Target, an anti-sigma-factor antagonist from Actinomycetes: MNSTPSPREPRPRALPDCALLTLPPEIDLGNADDLLAMVVRTLAVEAEYPQVVVLDLTATDFMDSQGVRFVSTLRTRLPATTELRLATAPHGLVARVLRLSGLRRDVPVYDDLLEAVAGRSYVVG

Starting antibody Fv, with each chain numbered sequentially: VH: EVQLVESGGGLVQPDGSLRLSCAVSGYRITFNYGWNWIRQTPGKGLEWVASVNHGGSTSYNPSVKGRITISRDGSKNTFYLQMNSLRAEDTAVYYCAKSLKVNLLTFFDVWGQGTLVTVSS VL: DIQLTQSPSSLSASVGDRVTITCRASKSLSVSKHNSLNWYQQKPGRAPKLLIYAASYLQSGVPSRFSGSGSGTDFTLTISSLQPEDFATYYCQQGYSSPLTFGQGTKVEIK

Structure prediction before any mutation:
């Protein structure tokens, strides 16, 4: 006979396992504020925030200080129970910008989108 | 939470037409992912039919090419399957499903409950 | 088209048993360091539910008694200790190339 799960244990919700957000080819002053607003609206449609948000930057070719600010601002607006992760193409401009900005100290960065979804820790080189 | 709900199934005559709808809640279909139709025939298992991605690109199973069109309406957060010239082999339960694609890695993480299409002879 | 052949077509097992289901692809599903083979569970009257993606990655919310292994053309789904809620039909699916295809299914029944 199978036992019923204890009512004291948290139950996973169907949606908040991972929200995957694909970002545009460029993130700069021209679109960073609109992008932030759109991302926040997209996440707010749900009754509660997902456990994980993955930003897919693997097709993003350019990112400046406004793109870094976009990521750090999003991290701050997300609740503490939501983990923010980034995925970039290996060895590209975006990976270098993220490395030089120091953002990797606060936000995990992956060079493989599937690994970001699965949640393994990486140091992006 | 992301939910997908199919509608529009039913009984249709051979050579008839039918449009299925998949209403999506909890996520904007134009923001990411692939949006798919998958059908299951009695005793024959699962067959992928068509997809449209967040950017509007479509793809089709060759078995249905020319008779079936996938489309979407971002303002209604709904995608559709238009089926024409229906045949007995199109009788199936039709599921809509969300897919994640990473390179050549595609999997279906959220499914609707399914809607039955019956093509009577 | 990539054909997927599951074995066995059905099996009978008892609660607590270790269950192994195989899926063989007609073409290698290797993509870089990953394999494009996924596993689904379907109970009667319900939609399929994703269990395993990319051969060995456990979907969130799926019990750890489920595991996947294999590479290239040969893949295995394992249930380490079968529970009453695991009696269902299991499908493999390749995500490597269009058209995306499914195995014919393996029905797991109570002995």
């Amino acid at each position: 006979m199978n036992s019923t799960p204890s009512p004291r244990e948290p139950r996973p919700r169907a949606l908040p396992d991972c929200a995957l957000l694909t970002l545009p080819p460029e993130i700069d002053l021209g679109n960073a504020d609109d992008l932030l607003a759109m991302v926040v609206r997209t996440l707010a449609v749900e009754a509660e925030y997902p456990q994980v948000v993955v930003l897919d930057l693997t097709a993003t070719d350019f990112m400046d200080s406004q793109g870094v600010r976009f990521v750090s601002t999003l991290r701050t607006r997300l609740p503490a129970t939501t983990e923010l992760r980034l995925a970039t193409a290996p060895h590209g401009l975006v990976a270098r910008v993220l490395r030089l900005s120091g953002l990797r100290r606060d936000v995990p960065v992956y060079d493989d989108l599937l690994e970001a979804v699965a949640g393994r820790s990486y140091v992006v080189g | 939470e992301v939910q997908l709900v199919e509608s529009g199934g039913g009984l249709v005559q051979p050579d008839g037409s039918l449009r299925l709808s998949c209403a999506v809640s909890g996520y904007r279909i134009t923001f990411n992912y692939g949006w798919n139709w998958i059908r299951q025939t009695p005793g024959k298992g699962l067959e992928w039919v068509a997809s449209v991605n967040h950017g509007g690109s479509t793809s089709y199973n060759p078995s249905v090419k020319g008779r079936i069109t996938i489309s979407r309406d971002g303002s209604k957060n709904t995608f559709y399957l238009q089926m024409n010239s229906l045949r007995a082999e199109d009788t199936a339960v039709y599921y809509c499903a969300k897919s994640l694609k990473v390179n050549l890695l595609t999997f279906f993480d959220v499914w609707g409950q399914g809607t039955l299409v019956t093509v009577s002879s | 088209d990539i054909q997927l052949t599951q074995s066995p077509s059905s099996l009978s097992a008892s609660v607590g048993d270790r269950v192994t289901i195989t899926c063989r692809a007609s073409k290698s599903l290797s993509v870089s360091k990953h394999n494009s083979l996924n596993w689904y569970q379907q109970k009667p009257g319900r939609a399929p539910k994703l269990l395993i993606y990319a051969a060995s990655y456990l979907q969130s919310g799926v019990p750890s008694r489920f595991s996947g292994s294999g590479s290239g053309t040969d893949f295995t789904l394992t249930i380490s200790s079968l529970q009453p809620e695991d009696f269902a039909t299991y499908y493999c699916q390749q995500g490597y190339s269009s058209p995306l295809t499914f195995g014919q299914g393996t029905k797991v029944e109570i002995k």

All structures and effects on binding described here are computed predictions, not measurements.

## Mutant 1: light K33L

Light K33L scores far below the starting design, which serves as the reference. In CDR-L1, Lys33 lies against target Asp112, where its positive charge can complement the carboxylate. With leucine, the model cannot place the antibody reliably, so there are no new contacts to read. A hydrocarbon side chain is plausibly a poor neighbour for this acidic loop residue.

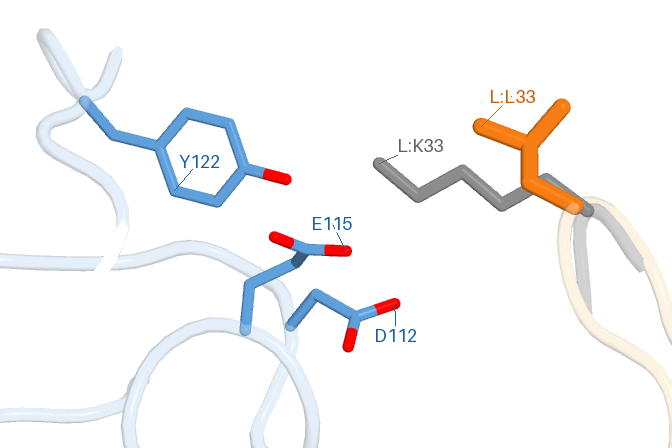
Light K33L laid onto the reference pose near target Asp112, Glu115 and Tyr122, with the old side chain gray, the new one orange and target residues blue. These views use one predicted model apiece and draw its polar contacts as dashes; the text goes by what most predictions agree on, which may be fewer bonds.

## Mutant 2: light H34R

With light H34R, the modelled interface deteriorates sharply. His34, also in CDR-L1, hydrogen-bonds to target Asp112 and touches Leu114, while the arginine mutant has no dependable binding geometry. Arginine could pair with an aspartate in principle, so the inference is that shape matters here: a compact ring may serve both neighbours in a way that a long, flexible cation cannot.

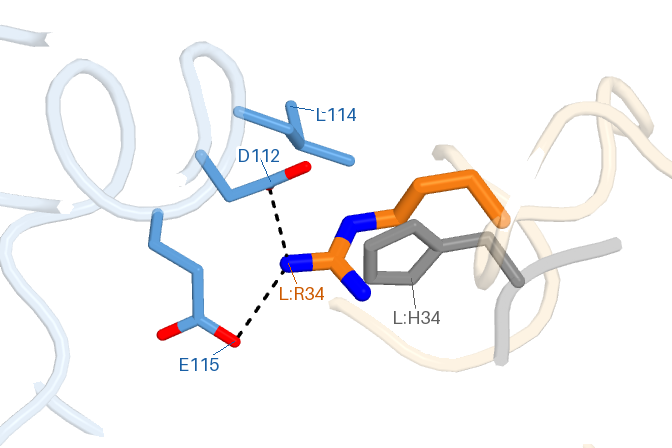
Light H34R with target Asp112, Leu114 and Glu115.

## Mutant 3: heavy L100I

Heavy L100I is predicted to be tolerated, with no real gain, and the reference stays. Leu100 of CDR-H3 rests against target Leu20 and Val117. Isoleucine, equally hydrophobic but branched closer to the backbone, keeps no persistent contact, and the antibody shifts on the target. Those leucine contacts therefore seem dispensable at this stage.

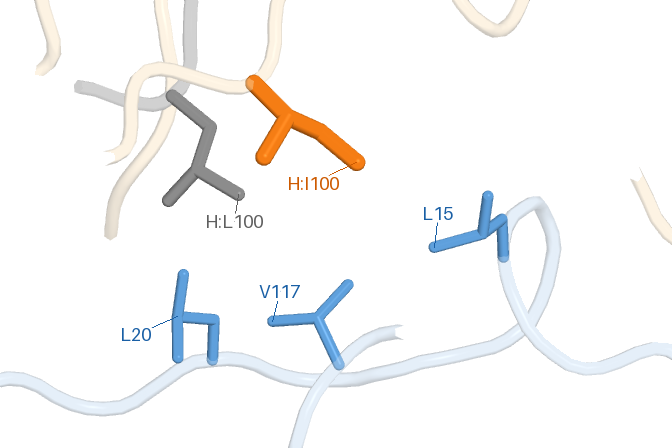
Heavy L100I with target Leu15, Leu20 and Val117.

## Mutant 4: light K33V

Light K33V is predicted to bind much worse than the reference. Valine removes both the reach and the charge that Lys33 presents to target Asp112, and the placement of the antibody again becomes uncertain. Two aliphatic replacements of different size now behave alike, suggesting that this position needs the charge or the long polar side chain of lysine.

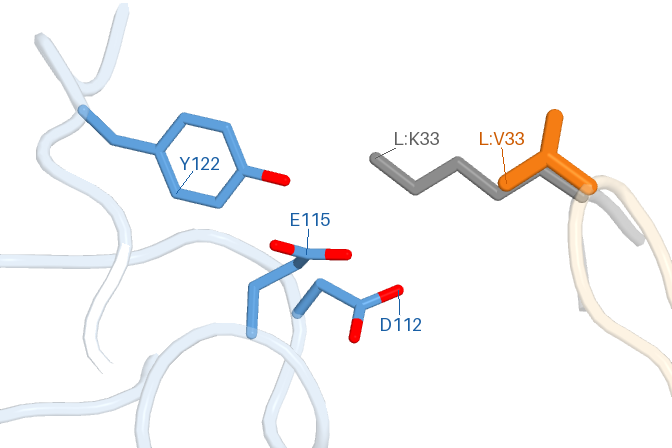
Light K33V superposed on the reference pose, with target Asp112, Glu115 and Tyr122.

## Mutant 5: heavy Y33Q

Heavy Y33Q leaves the modelled interface about as good as before and is not kept. Tyr33 in CDR-H1 lies against target Leu20 and hydrogen-bonds to its backbone, whereas glutamine makes no lasting contact. The antibody repositions, bringing heavy Tyr27 against target Glu46, Glu48 and Pro50. These new contacts may offset the loss of the ring.

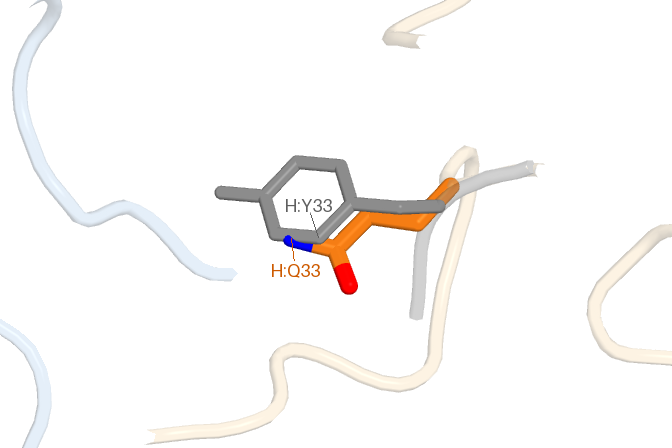
Heavy Y33Q, with the old binder laid onto the new pose and no target residue near enough to draw.

## Mutant 6: heavy Y33W

Heavy Y33W is predicted to strengthen binding and becomes the reference. Where tyrosine bonded to the backbone of target Leu20, tryptophan bonds to that of Cys18 and lies against both residues. The indole offers a broad nonpolar face and an NH donor, a combination that probably suits a strand exposing both hydrophobic side chains and backbone groups.

The pose also moves. Heavy Tyr27 gains contact with target Asp17 and a hydrogen bond to the Cys18 backbone, heavy Arg28 reaches target Glu46, and heavy Phe31 leaves target Leu21. Some of the benefit may come from this rearrangement.

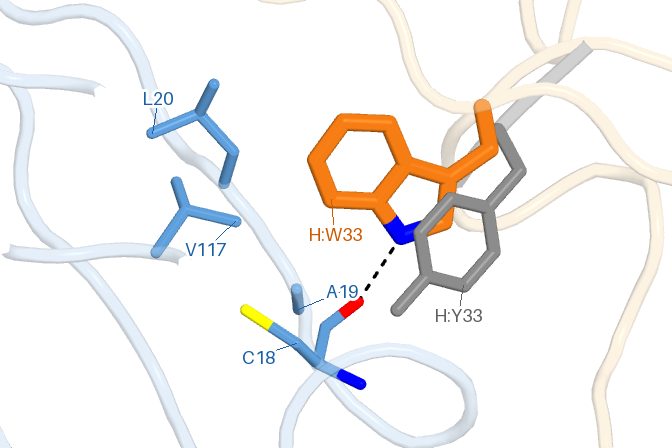
Heavy Y33W, with the old binder laid onto the new pose, beside target Cys18, Ala19, Leu20 and Val117.

## Mutant 7: light S98L

The modelled interface deteriorates with light S98L. Neither serine nor leucine at this CDR-L3 position touches the target consistently, but the hydrogen bond from heavy Tyr27 to the target Cys18 backbone disappears. The effect is presumably indirect, and the contacts do not show how it travels between the chains.

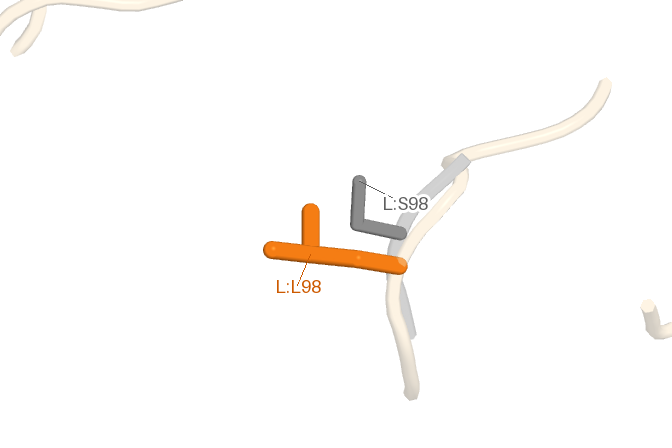
Light S98L, with no target residue close enough to be drawn.

## Mutant 8: heavy S57G

Heavy S57G scores below the reference. This CDR-H2 position has no stable contact with the target before or after the mutation, so contacts do not explain the result. Glycine may make the loop more flexible, but that is conjecture.

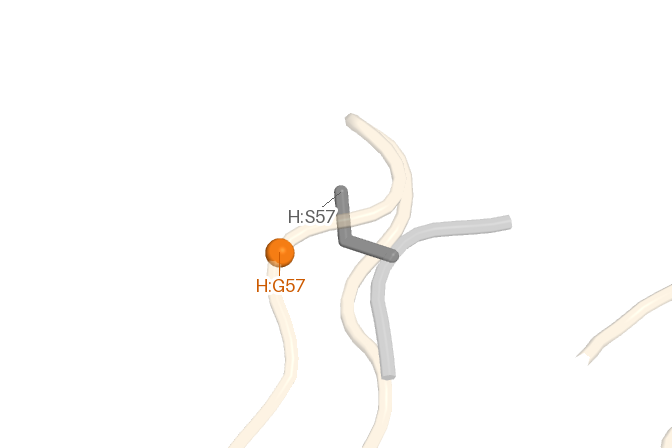
Heavy S57G, which has no target residue within drawing range.

## Mutant 9: heavy S59N

Predicted binding is essentially unchanged by heavy S59N, and the reference remains the Y33W design. Like the serine it replaces, Asn59 in CDR-H2 does not engage the target. Exchanging one small polar side chain for another appears to matter little here.

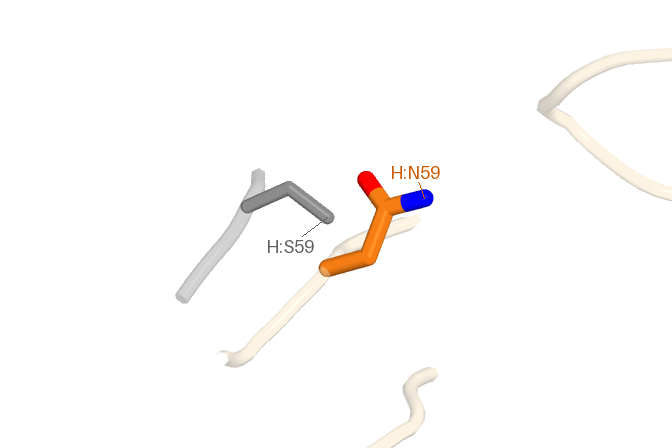
Heavy S59N, shown without target residues because none is near enough.

## Mutant 10: heavy F31L

The modelled interface improves with heavy F31L, and the reference now carries heavy Y33W+F31L. In the previous reference, Phe31 of CDR-H1 touches target Ala19, Thr42, Leu43, Glu46 and Pro50. Leucine keeps Ala19, Thr42 and Pro50 and gives up the others, while heavy Trp33 gains contact with Ala19. The smaller hydrophobic side chain may let the loop settle more closely against the strand. A residue that touches more of the target is not necessarily the better fit.

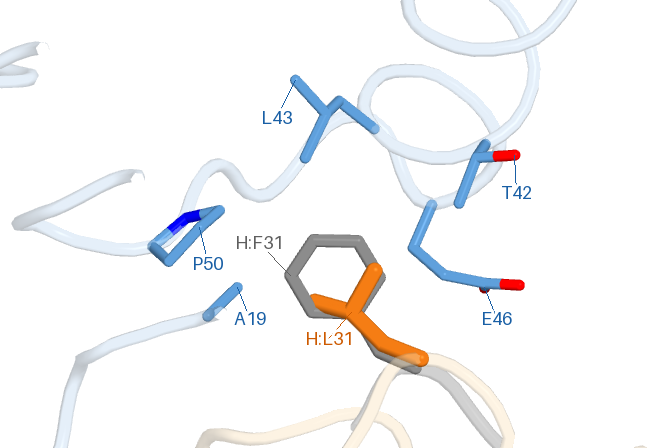
Heavy F31L with target Ala19, Thr42, Leu43, Glu46 and Pro50.

## Mutant 11: heavy L105V

Heavy L105V is predicted to be severely damaging. Leu105 in CDR-H3 makes a hydrophobic contact with Leu114 on a target helix, and the shorter valine loses it. The pose shifts and CDR-H1 loosens: heavy Leu31 leaves target Pro50, and heavy Asn32 and Trp33 leave target Ala19. The fit at position 105 seems to influence how the neighbouring loop is seated.

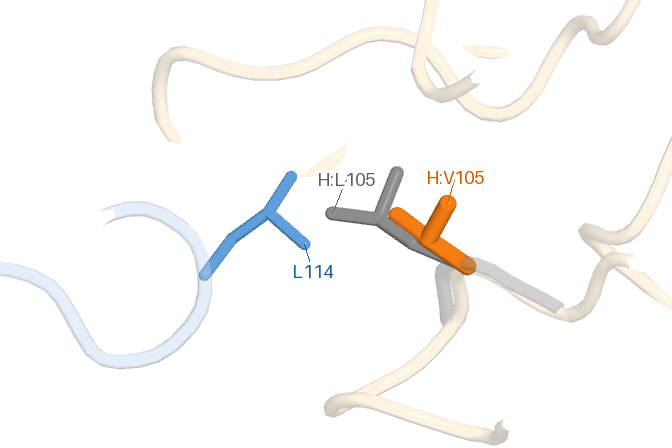
Heavy L105V with target Leu114.

## Mutant 12: heavy F107I

Heavy F107I scores well below the reference, a large drop. Phe107 of CDR-H3 touches target Leu15, and so does isoleucine, but the antibody moves. Heavy Leu100 gains target Val117, while heavy Leu31 loses target Pro50 and heavy Asn32 and Trp33 lose target Ala19. Keeping the local contact is not enough, and aromatic bulk may be needed to support the overall arrangement.

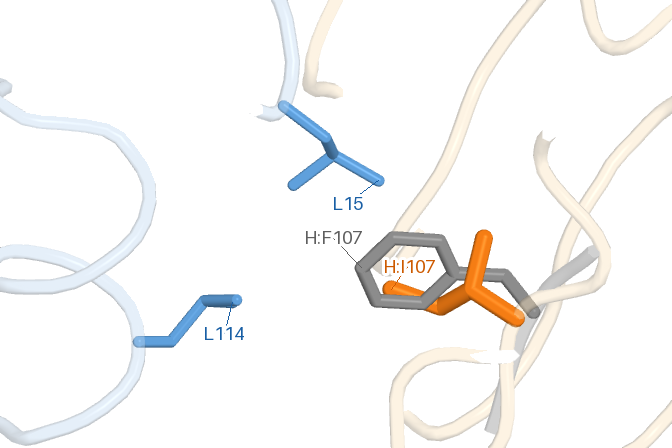
Heavy F107I with target Leu15 and Leu114.

## Mutant 13: light Y57N

Light Y57N is predicted to weaken binding greatly. Tyr57 in CDR-L2 spreads across target Leu114, Glu115, Ala118 and Arg120 and hydrogen-bonds to Glu115. With asparagine, no trustworthy pose emerges. Asparagine can form hydrogen bonds, but it probably lacks the reach and flat surface needed to cover this partly nonpolar, partly charged stretch of helix and loop.

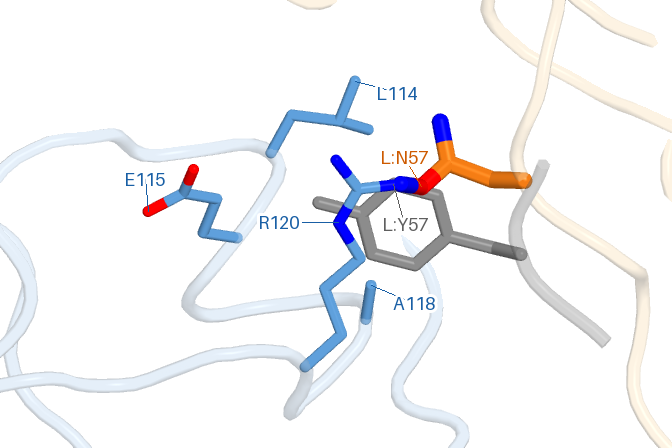
Light Y57N with target Leu114, Glu115, Ala118 and Arg120.

## Mutant 14: heavy R28S

The heavy R28S mutant is predicted to bind far worse. In the current reference, Arg28 of CDR-H1 has no persistent target contact, whereas serine touches target Thr42 in a shifted pose. Heavy Tyr27 trades its packing against target Cys18 for Ala19, heavy Leu31 moves from target Ala19 to Leu21, and heavy Val2 loses target Pro16. Arginine may help position the loop through its shape or charge, although no direct contact accounts for its importance.

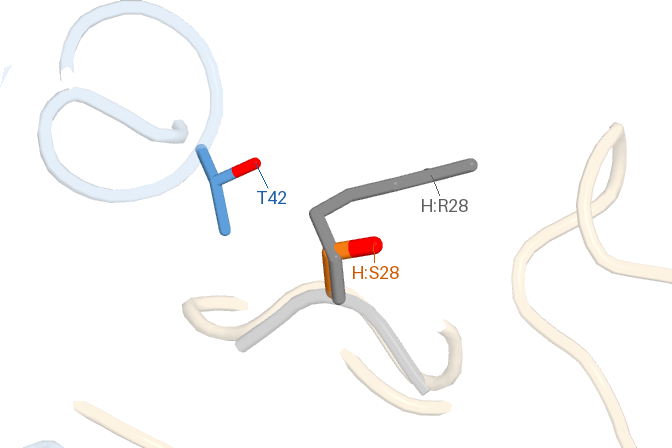
Heavy R28S near target Thr42, with the old binder laid onto the new pose.

## Mutant 15: heavy L105Y

Under heavy L105Y, the modelled interface deteriorates steeply. Tyrosine retains the contact that Leu105 makes with target Leu114, yet the antibody is displaced. Heavy Tyr27 gains target Ala19, but heavy Val2, Leu31 and Asn32 lose target Pro16, Pro50 and Ala19, respectively. Since both the smaller valine and the larger tyrosine fare badly, this position appears to need the particular size and shape of leucine.

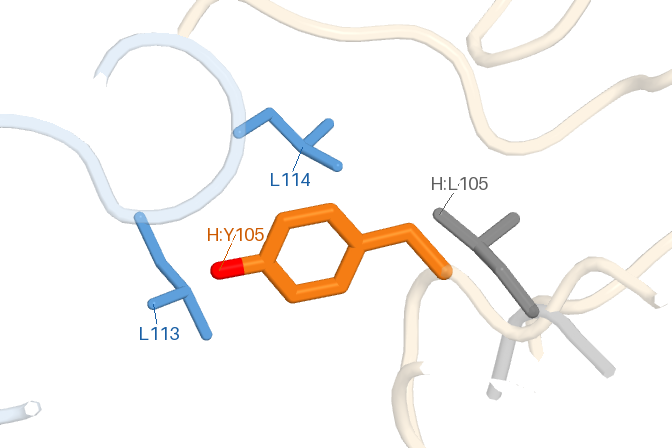
Heavy L105Y with target Leu113 and Leu114.

## Mutant 16: heavy F107W

Heavy F107W scores about level with the reference and is not carried forward. Tryptophan contacts target Leu114 instead of Leu15, which light Ser60 now touches. Heavy Val2 loses target Pro16, heavy Lys98 loses its hydrogen bond to that residue's backbone, and heavy Leu31 loses target Pro50. Set beside the isoleucine result, this suggests that a large aromatic ring matters more here than which target leucine it meets.

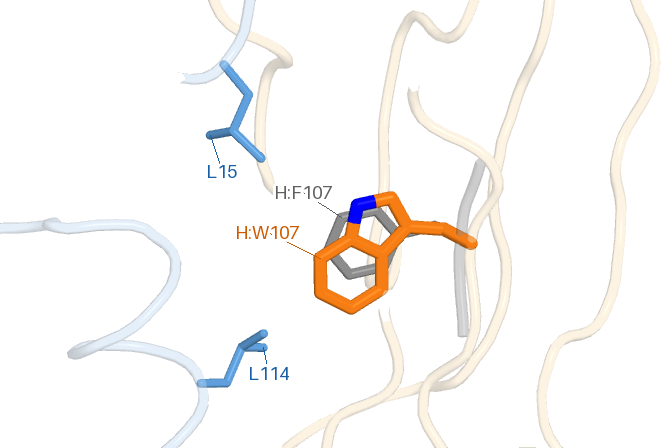
Heavy F107W with target Leu15 and Leu114.

## Mutant 17: light Y53W

Light Y53W is predicted to bind worse, so the reference stands. At this framework position, tyrosine and tryptophan both contact target Leu15, Leu114 and Ala118. The losses are elsewhere: heavy Leu31 leaves target Thr42, heavy Trp33 leaves target Ala19, and heavy Leu105 leaves target Leu114. The larger ring may crowd a patch that tyrosine already fills.

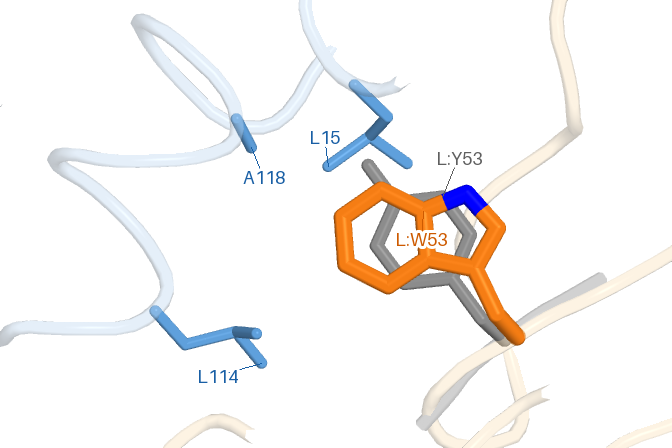
Light Y53W with target Leu15, Leu114 and Ala118.

## Final design

The best design carries heavy Y33W+F31L. Its interface is modelled with confidence and scores far above that of the start.

Final sequence: VH: EVQLVESGGGLVQPDGSLRLSCAVSGYRITLNWGWNWIRQTPGKGLEWVASVNHGGSTSYNPSVKGRITISRDGSKNTFYLQMNSLRAEDTAVYYCAKSLKVNLLTFFDVWGQGTLVTVSS VL: DIQLTQSPSSLSASVGDRVTITCRASKSLSVSKHNSLNWYQQKPGRAPKLLIYAASYLQSGVPSRFSGSGSGTDFTLTISSLQPEDFATYYCQQGYSSPLTFGQGTKVEIK

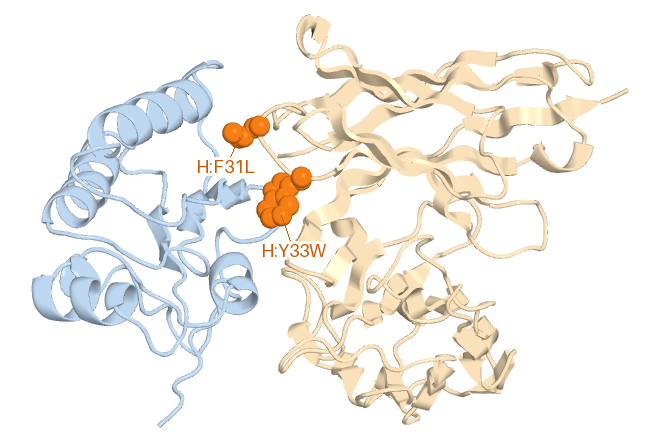
The whole final complex, with the target pale blue, the binder pale orange and the side chains that differ from the start as orange spheres.

## What this target wants

Along the target strand from Cys18 to Leu20, the predictions favor side chains that combine packing with hydrogen bonds to the backbone, as heavy Tyr27, Asn32 and Trp33 do. Tryptophan is the best residue tried at heavy 33, and leucine is preferred to phenylalanine at heavy 31, between target Ala19, Thr42 and Pro50.

Around target Leu15 and the helix bearing Leu114, they favor closely fitted hydrophobic groups: leucine at heavy 105, a large aromatic at heavy 107 and tyrosine at light 53. Heavy Leu100 and Val102 also cover this surface. At its acidic margin, they favor light Lys33 and His34 against target Asp112, and light Tyr57 bonded to target Glu115.

The predictions argue against aliphatic residues at light 33, arginine at light 34, a small polar residue at light 57, extra bulk at light 53, resizing heavy 105 and removing the ring at heavy 107. They also favor keeping heavy Arg28, heavy Ser57 and light Ser98, whose replacements lower predicted binding even though the original residues have no lasting contact with the target.